The target is large ribosomal subunit protein bL21 from Thermus thermophilus.

Target sequence: MFAIVKTGGKQYRVEPGLKLRVEKLDAEPGATVELPVLLLGGEKTVVGTPVVEGASVVAEVLGHGRGKKILVSKFKAKVQYRRKKGHRQPYTELLIKEIRG

Starting antibody Fv, numbered sequentially along each chain: VH: EVQLVQSGAEVKKPGASVKVSCKASGYTLTNSYIHWVRQAPGQGLEWIGGINTLLDTTKYRQKFQGRVTMTADTSTSTVYMELSSLRSEDTAVYYCARQNEFITRYFLSRALGVWGQGTLVTVSS VL: DVQVTQSPSSLSASVGDRVTITCRSSQSRKYVDGKYGLSWYLHKPGKAPQLLIYEASKRASGVPDRFSGSGSGTDFTLTISSLQPEDFATYYCMQTVFNEYTFGQGTKVEIK

All structures and binding effects described here are computed predictions, not measurements.

Round 1. Heavy-chain Tyr106, in CDR-H3, rests against target Gly8, Glu23 and Leu25, and its backbone hydrogen-bonds to Thr7. What does mutating it to Trp do?

Prediction: Binding is far weaker, and the antibody cannot be placed reliably. The larger ring may not fit here.

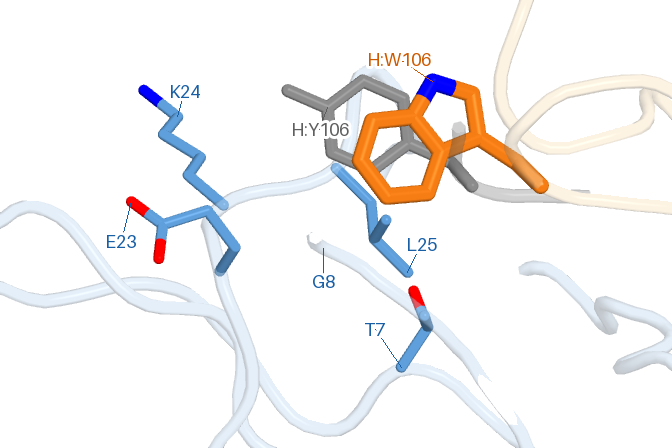
Heavy-chain Tyr106 (gray) to Trp (orange), with target Thr7, Gly8, Glu23 and Leu25 (blue). These views use one predicted model apiece and draw its polar contacts as dashes; the text follows the consensus of the predictions, so the two can differ.

Round 2. Heavy-chain Phe107 touches target Leu25, Val33 and Leu35, light-chain Tyr31 touches target Thr32, and heavy-chain Asn100 has no stable partner. What follows from Phe107 to Tyr, Tyr31 to Asn and Asn100 to Thr?

Prediction: The variant is probably inferior by the score. Tyr107 hydrogen-bonds to the target's Asp26 backbone but leaves Leu35, while Asn31 bonds to Thr32 through its own backbone. These bonds may not repay the lost packing.

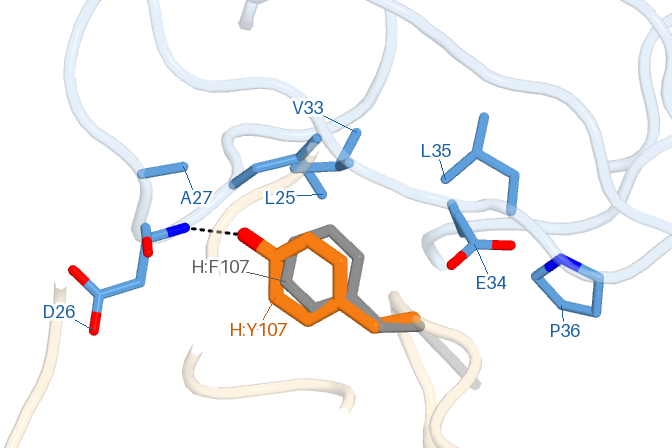
Heavy-chain Phe107 to Tyr, near target Leu25, Asp26, Val33 and Leu35.

Round 3. Light-chain Phe98 lies against target Glu34, Val58 and Arg100. How does Phe98 to Asp fare?

Prediction: Binding is about unchanged, so the parent stays. Asp98 forms a salt bridge with Arg100, perhaps offset by repulsion from Glu34 and reduced packing.

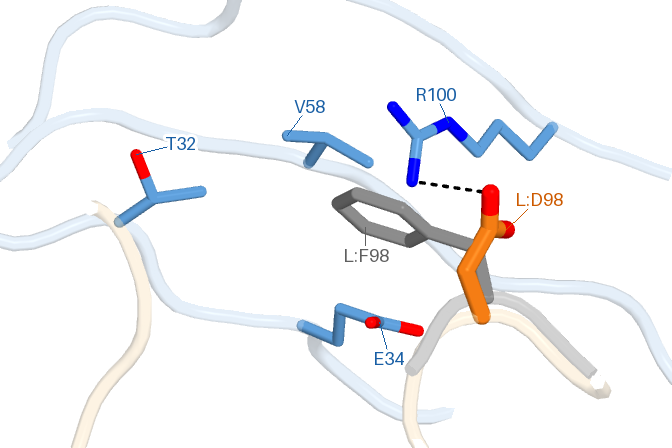
Light-chain Phe98 to Asp, near target Glu34, Val58 and Arg100.

Round 4. Heavy-chain Arg105 bonds to target Gly8 and Glu23, while heavy-chain Ala111 has no stable contact. What if Arg105 to Pro and Ala111 to Val join heavy-chain Phe107 to Tyr and light-chain Tyr31 to Asn?

Prediction: The variant scores level with the parent and is dropped. The antibody shifts, with Tyr107 against target Glu34 and Asn31 against target Ala31. New contacts may balance those Arg105 gives up.

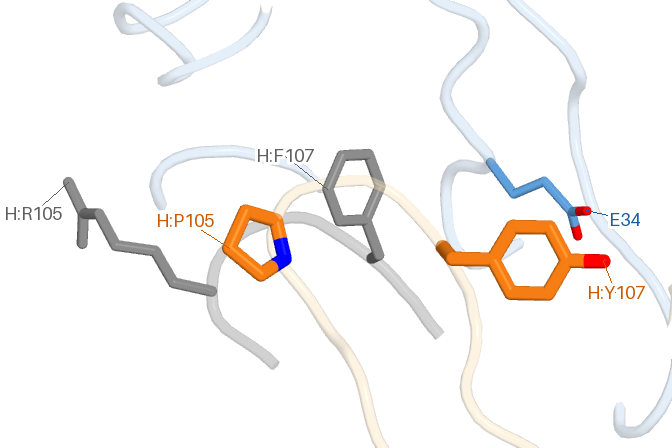
Heavy-chain Phe107 to Tyr and Arg105 to Pro, with target Glu34 and the parent superimposed.

Round 5. Heavy-chain Asn31 bonds to target Thr49, Val51 and Glu53, and heavy-chain Arg110 to target Glu34 and Ala55; light-chain Val97 grazes Glu34. What about Asn31 to Tyr, Arg110 to His and Val97 to Arg, plus heavy-chain Phe107 to Tyr?

Prediction: The set is predicted to weaken binding. Tyr31 touches only target Val46, and His110 hydrogen-bonds to Glu34 without a salt bridge. The polar losses likely outweigh Arg97's new bond to target Thr32.

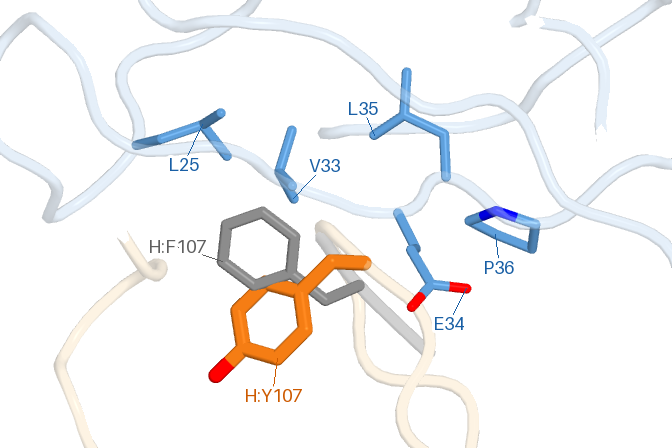
Heavy-chain Phe107 to Tyr, near target Leu25, Val33 and Leu35.

Round 6. Light-chain Tyr36 makes no lasting contact with the target. What does Tyr36 to His do?

Prediction: Binding hardly changes, and the parent stays. His36 also lacks a partner.

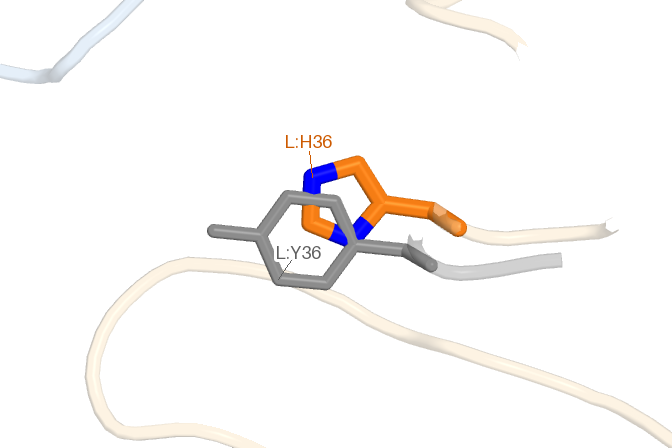
Light-chain Tyr36 to His, with no target residue nearby.

Round 7. Heavy-chain Thr104 has no stable contact. How does Thr104 to Gly fare with heavy-chain Phe107 to Tyr and light-chain Tyr31 to Asn?

Prediction: The variant comes out far behind, with no dependable binding geometry. Glycine may loosen CDR-H3 too much in this sequence.

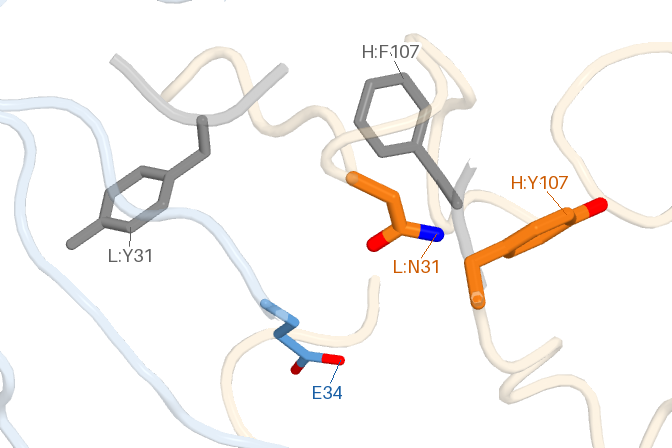
Heavy-chain Phe107 to Tyr and light-chain Tyr31 to Asn, with target Glu34 and the parent superimposed.

Round 8. Heavy-chain Arg110 and light-chain Phe98 both contact target Glu34, and light-chain Asn99 bonds to target Gly54. What follows from Arg110 to Gln, Phe98 to Glu and Asn99 to His?

Prediction: Predicted binding is much weaker, and no reliable complex emerges. Removing a positive charge and adding a negative one beside Glu34 plausibly causes repulsion.

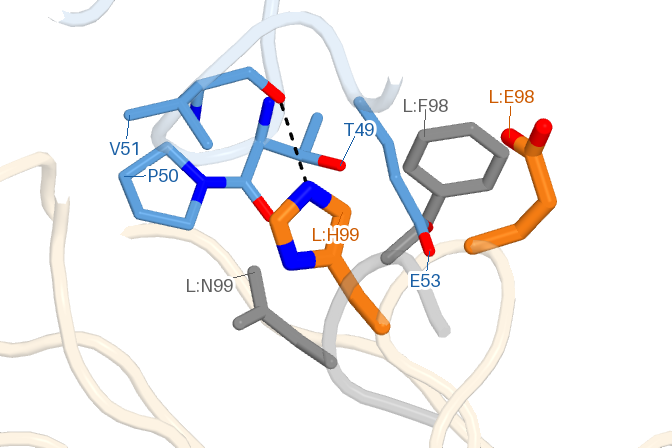
Light-chain Asn99 to His and Phe98 to Glu, with target Thr49, Val51 and Glu53 and the parent superimposed.

Round 9. Heavy-chain Thr104 and Ala111 lack partners, heavy-chain Phe107 covers target Leu25, Val33 and Leu35, and light-chain Tyr31 meets target Thr32. What about Thr104 to Gly, Ala111 to Val, Phe107 to Tyr and Tyr31 to Asn?

Prediction: The variant is predicted to bind more tightly and becomes the parent. Tyr107 pairs backbone to backbone with target Glu34, and heavy-chain Tyr106 bonds to the target's Asp26 backbone. Only Val111 separates this from round 7. It has no stable target contact, so it may support a loop shape that Gly104 permits.

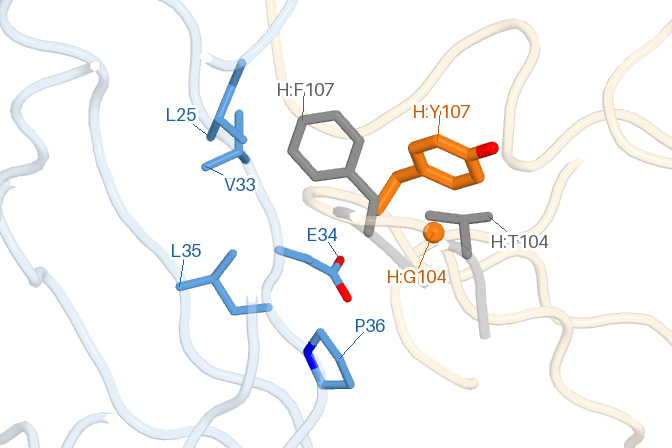
Heavy-chain Phe107 to Tyr and Thr104 to Gly, near target Val33, Glu34 and Pro36.

Round 10. In the heavy chain, Tyr107 bonds to target Glu34, Leu108 touches target Pro36 and Ser56, and Val111 has no partner. What do Tyr107 to Phe, Leu108 to Val and Val111 to Thr do?

Prediction: The score is about level, and the parent stays. Phe107 keeps the backbone bond and Val108 still reaches Pro36, suggesting that the hydroxyl is dispensable.

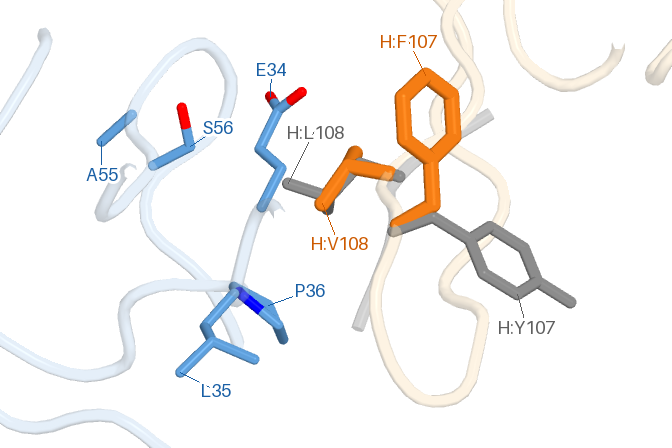
Heavy-chain Leu108 to Val and Tyr107 to Phe, near target Glu34, Pro36 and Ser56.

Round 11. Heavy-chain Arg105 now bonds to target Thr7 and Lys24; light-chain Asp33 and Gly34 lack stable contacts. What if all three become Pro?

Prediction: The variant comes out slightly ahead and is the new parent. Pro105 retains the backbone bond to Thr7, and Pro33 brushes target Thr32. Prolines may stiffen the loops, though none can be credited alone.

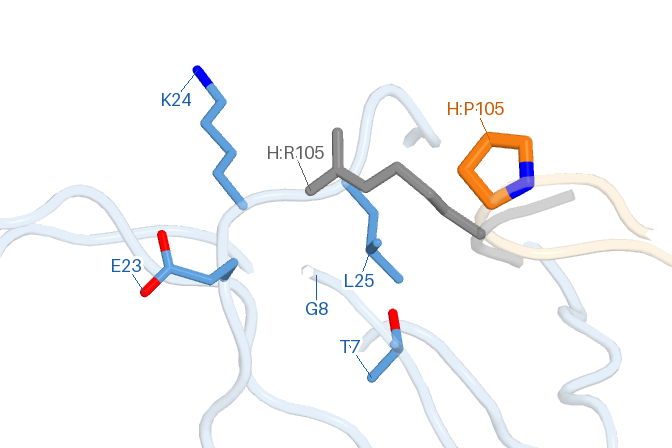
Heavy-chain Arg105 to Pro, near target Thr7, Gly8 and Lys24.

Round 12. Heavy-chain Gln99 only skims target Glu53 and Gly54. How does Gln99 to Ser fare?

Prediction: Binding is much the same, and Gln99 stays. Serine loses those marginal contacts, which probably contribute little.

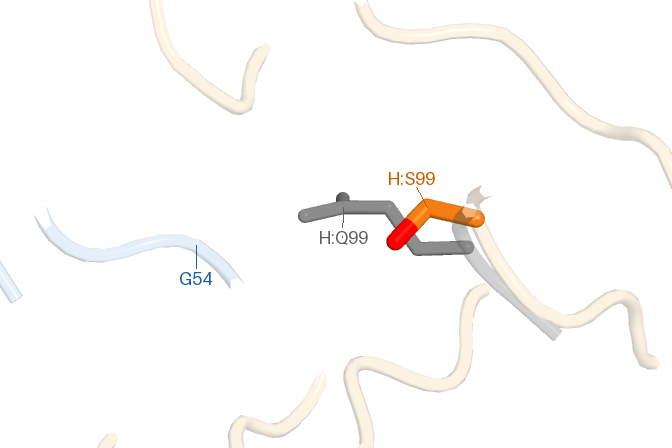
Heavy-chain Gln99 to Ser, near target Gly54.

Round 13. Light-chain Phe98 still rests on target Glu34, Val58 and Arg100. What does Phe98 to His do?

Prediction: There is no clear change, so Phe98 stays. His98 hydrogen-bonds to Glu34 and Arg100, apparently an even trade for lost packing.

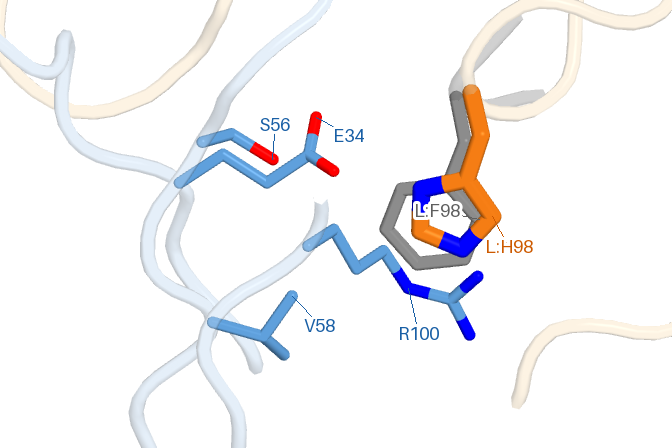
Light-chain Phe98 to His, near target Glu34, Val58 and Arg100.

Round 14. Heavy-chain Arg98 and Arg110 form salt bridges with target Glu53 and Glu34, respectively. Heavy-chain Tyr106 covers target Leu25, Asp26, Ala27 and Val33, and light-chain Val32 touches target Thr32 and Val33. What about Arg98 to Ala, Arg110 to Asn, Tyr106 to Arg and Val32 to Lys?

Prediction: The variant is far inferior by the score, and its placement is uncertain. Losing salt bridges while putting charges on a largely nonpolar patch is a likely cause.

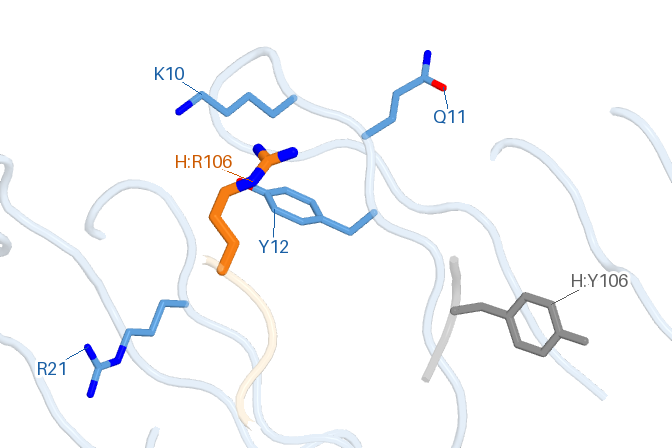
Heavy-chain Tyr106 to Arg, with target Lys10, Tyr12 and Arg21 and the parent superimposed.

Round 15. In the heavy chain, Gln99 skims the target, Gly104 has no lasting contact, and Tyr107 bonds to target Glu34. What follows from Gln99 to Asn, Gly104 to Thr and Tyr107 to Phe?

Prediction: The antibody is predicted to bind far more weakly. Phe107 loses the backbone bond and returns to target Leu25 and Val33. Since round 10 tolerates Phe107 and round 12 a change at 99, suspicion falls on Thr104 altering the loop, though it is not isolated.

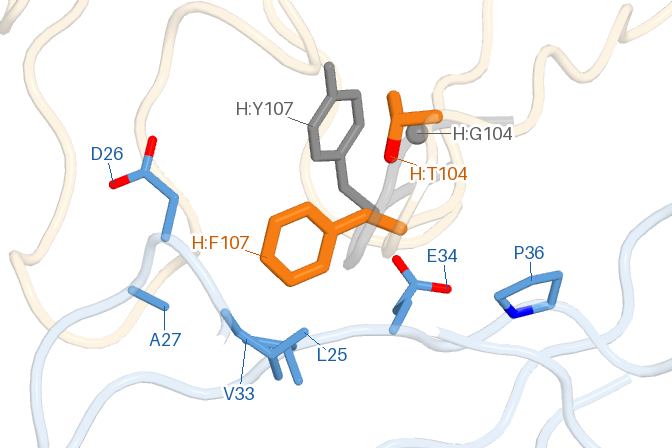
Heavy-chain Tyr107 to Phe and Gly104 to Thr, near target Leu25, Val33 and Glu34.

Round 16. Heavy-chain Arg110 pairs with target Glu34, lies on Gly54 and bonds to the Ala55 backbone. How does Arg110 to His fare alone?

Prediction: It is predicted to weaken binding greatly. His110 holds none of these contacts, probably because it is shorter and mostly uncharged.

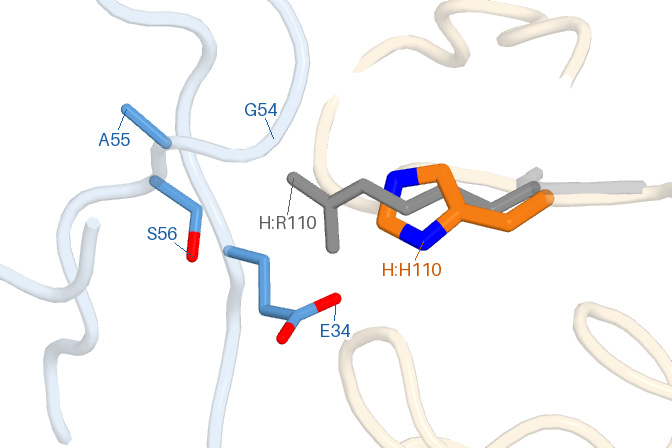
Heavy-chain Arg110 to His, near target Glu34, Gly54 and Ala55.

Round 17. Heavy-chain Tyr106 covers the target's Leu25 patch and, like neighbouring Tyr107, bonds to target Glu34; light-chain Ala56 lacks a partner. What about Tyr106 to Asp, Tyr107 to Phe and Ala56 to Thr?

Prediction: The variant comes out behind. Asp106 touches only Leu25, Phe107 touches only target Val33, and neither bonds to Glu34. A small acid likely cannot replace the ring's packing.

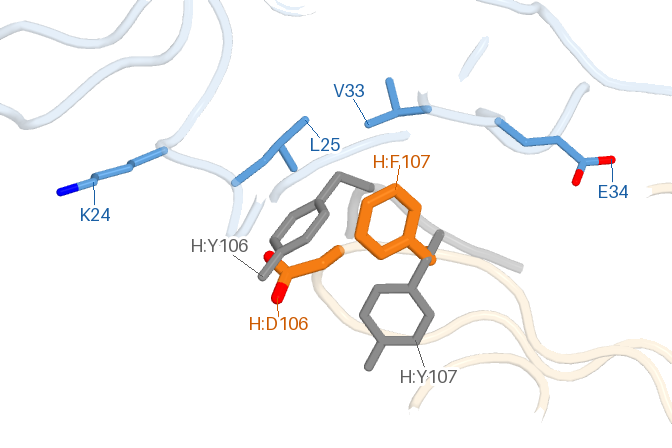
Heavy-chain Tyr106 to Asp and Tyr107 to Phe, with target Leu25, Val33 and Glu34 and the parent superimposed.

Round 18. Heavy-chain Leu54 touches target Val46, heavy-chain Arg110 pairs with target Glu34, and light-chain Val32 meets target Thr32 and Val33. What do Leu54 to Ile, Arg110 to Glu and Val32 to Trp do?

Prediction: Predicted binding is far weaker, with no trustworthy arrangement. Charge reversal beside Glu34 is a plausible cause, and tryptophan's bulk may contribute.

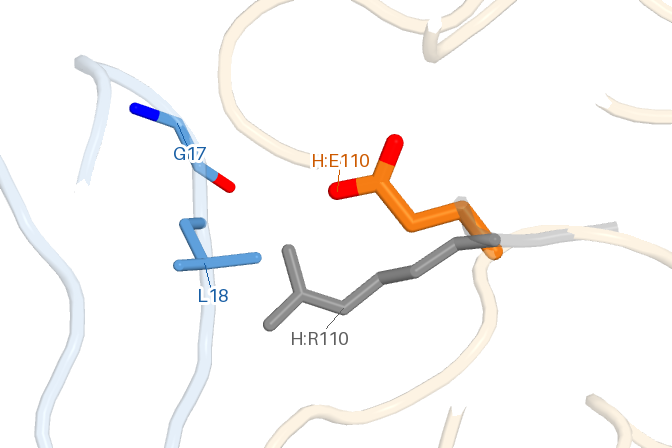
Heavy-chain Arg110 to Glu, with target Gly17 and Leu18 and the parent superimposed.

Round 19. Light-chain Tyr36 still has no stable contact. How does Tyr36 to His fare in the current parent?

Prediction: It is predicted to strengthen binding slightly and is kept. His36 gains no partner, but light-chain Arg29 forms a salt bridge with target Glu34, and light-chain Asn31 a backbone bond with target Thr32. The effect seems indirect and, given round 6, dependent on the surrounding sequence.

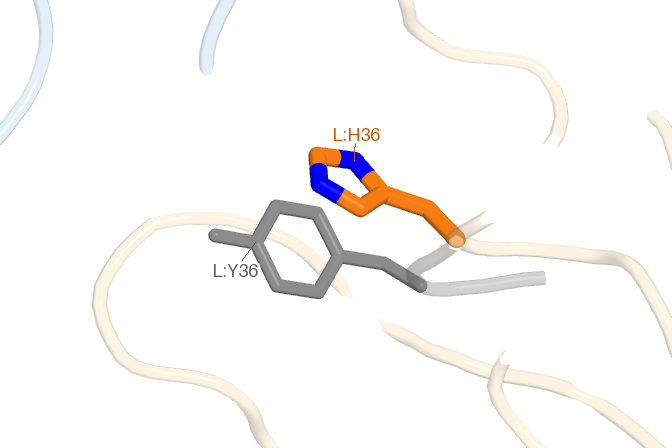
Light-chain Tyr36 to His, with no target residue nearby.

The round 19 design is the best overall and is predicted to bind far more tightly than the start. It carries heavy-chain Gly104, Pro105, Tyr107 and Val111, and light-chain Asn31, Pro33, Pro34 and His36.

Final sequence: VH: EVQLVQSGAEVKKPGASVKVSCKASGYTLTNSYIHWVRQAPGQGLEWIGGINTLLDTTKYRQKFQGRVTMTADTSTSTVYMELSSLRSEDTAVYYCARQNEFIGPYYLSRVLGVWGQGTLVTVSS VL: DVQVTQSPSSLSASVGDRVTITCRSSQSRKNVPPKHGLSWYLHKPGKAPQLLIYEASKRASGVPDRFSGSGSGTDFTLTISSLQPEDFATYYCMQTVFNEYTFGQGTKVEIK

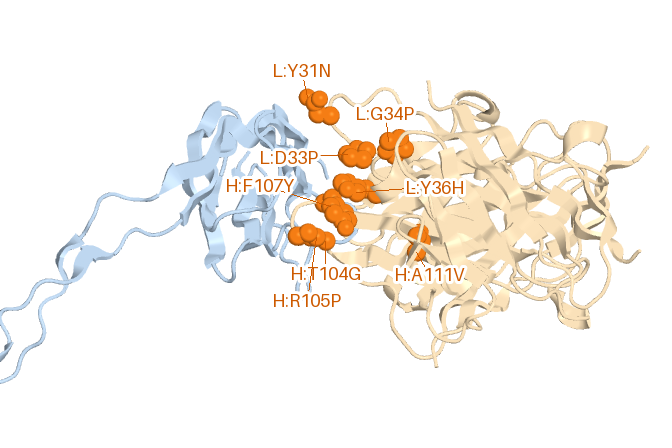
The final complex, with the target pale blue, the binder pale orange and mutated side chains as orange spheres.

The predictions favor a CDR-H3 that pairs with the backbone of target Glu34, lays heavy-chain Tyr106 over target Ala27 and Val33, and puts aliphatic side chains at heavy-chain 103 and 108 against target Pro36. Heavy-chain Gly104 with Val111 appears to support this shape. Heavy-chain 110 is best left as arginine, whose reach may matter as much as its charge: in the final model it bonds to the target's Gly54 and Ala55 backbone without the Glu34 salt bridge.

Around this core, the models retain polar heavy-chain Asn31 at target Thr49, nonpolar heavy-chain Leu54 and Leu55 at target Val46 and Val52, and compact light-chain Asn31 and Val32 at target Thr32. Light-chain 98 accepts Phe, His or Asp. The predictions disfavor replacing heavy-chain Arg110, enlarging heavy-chain Tyr106, and the tested combinations that put a charge at 106 or pair Gly104 with Ala111.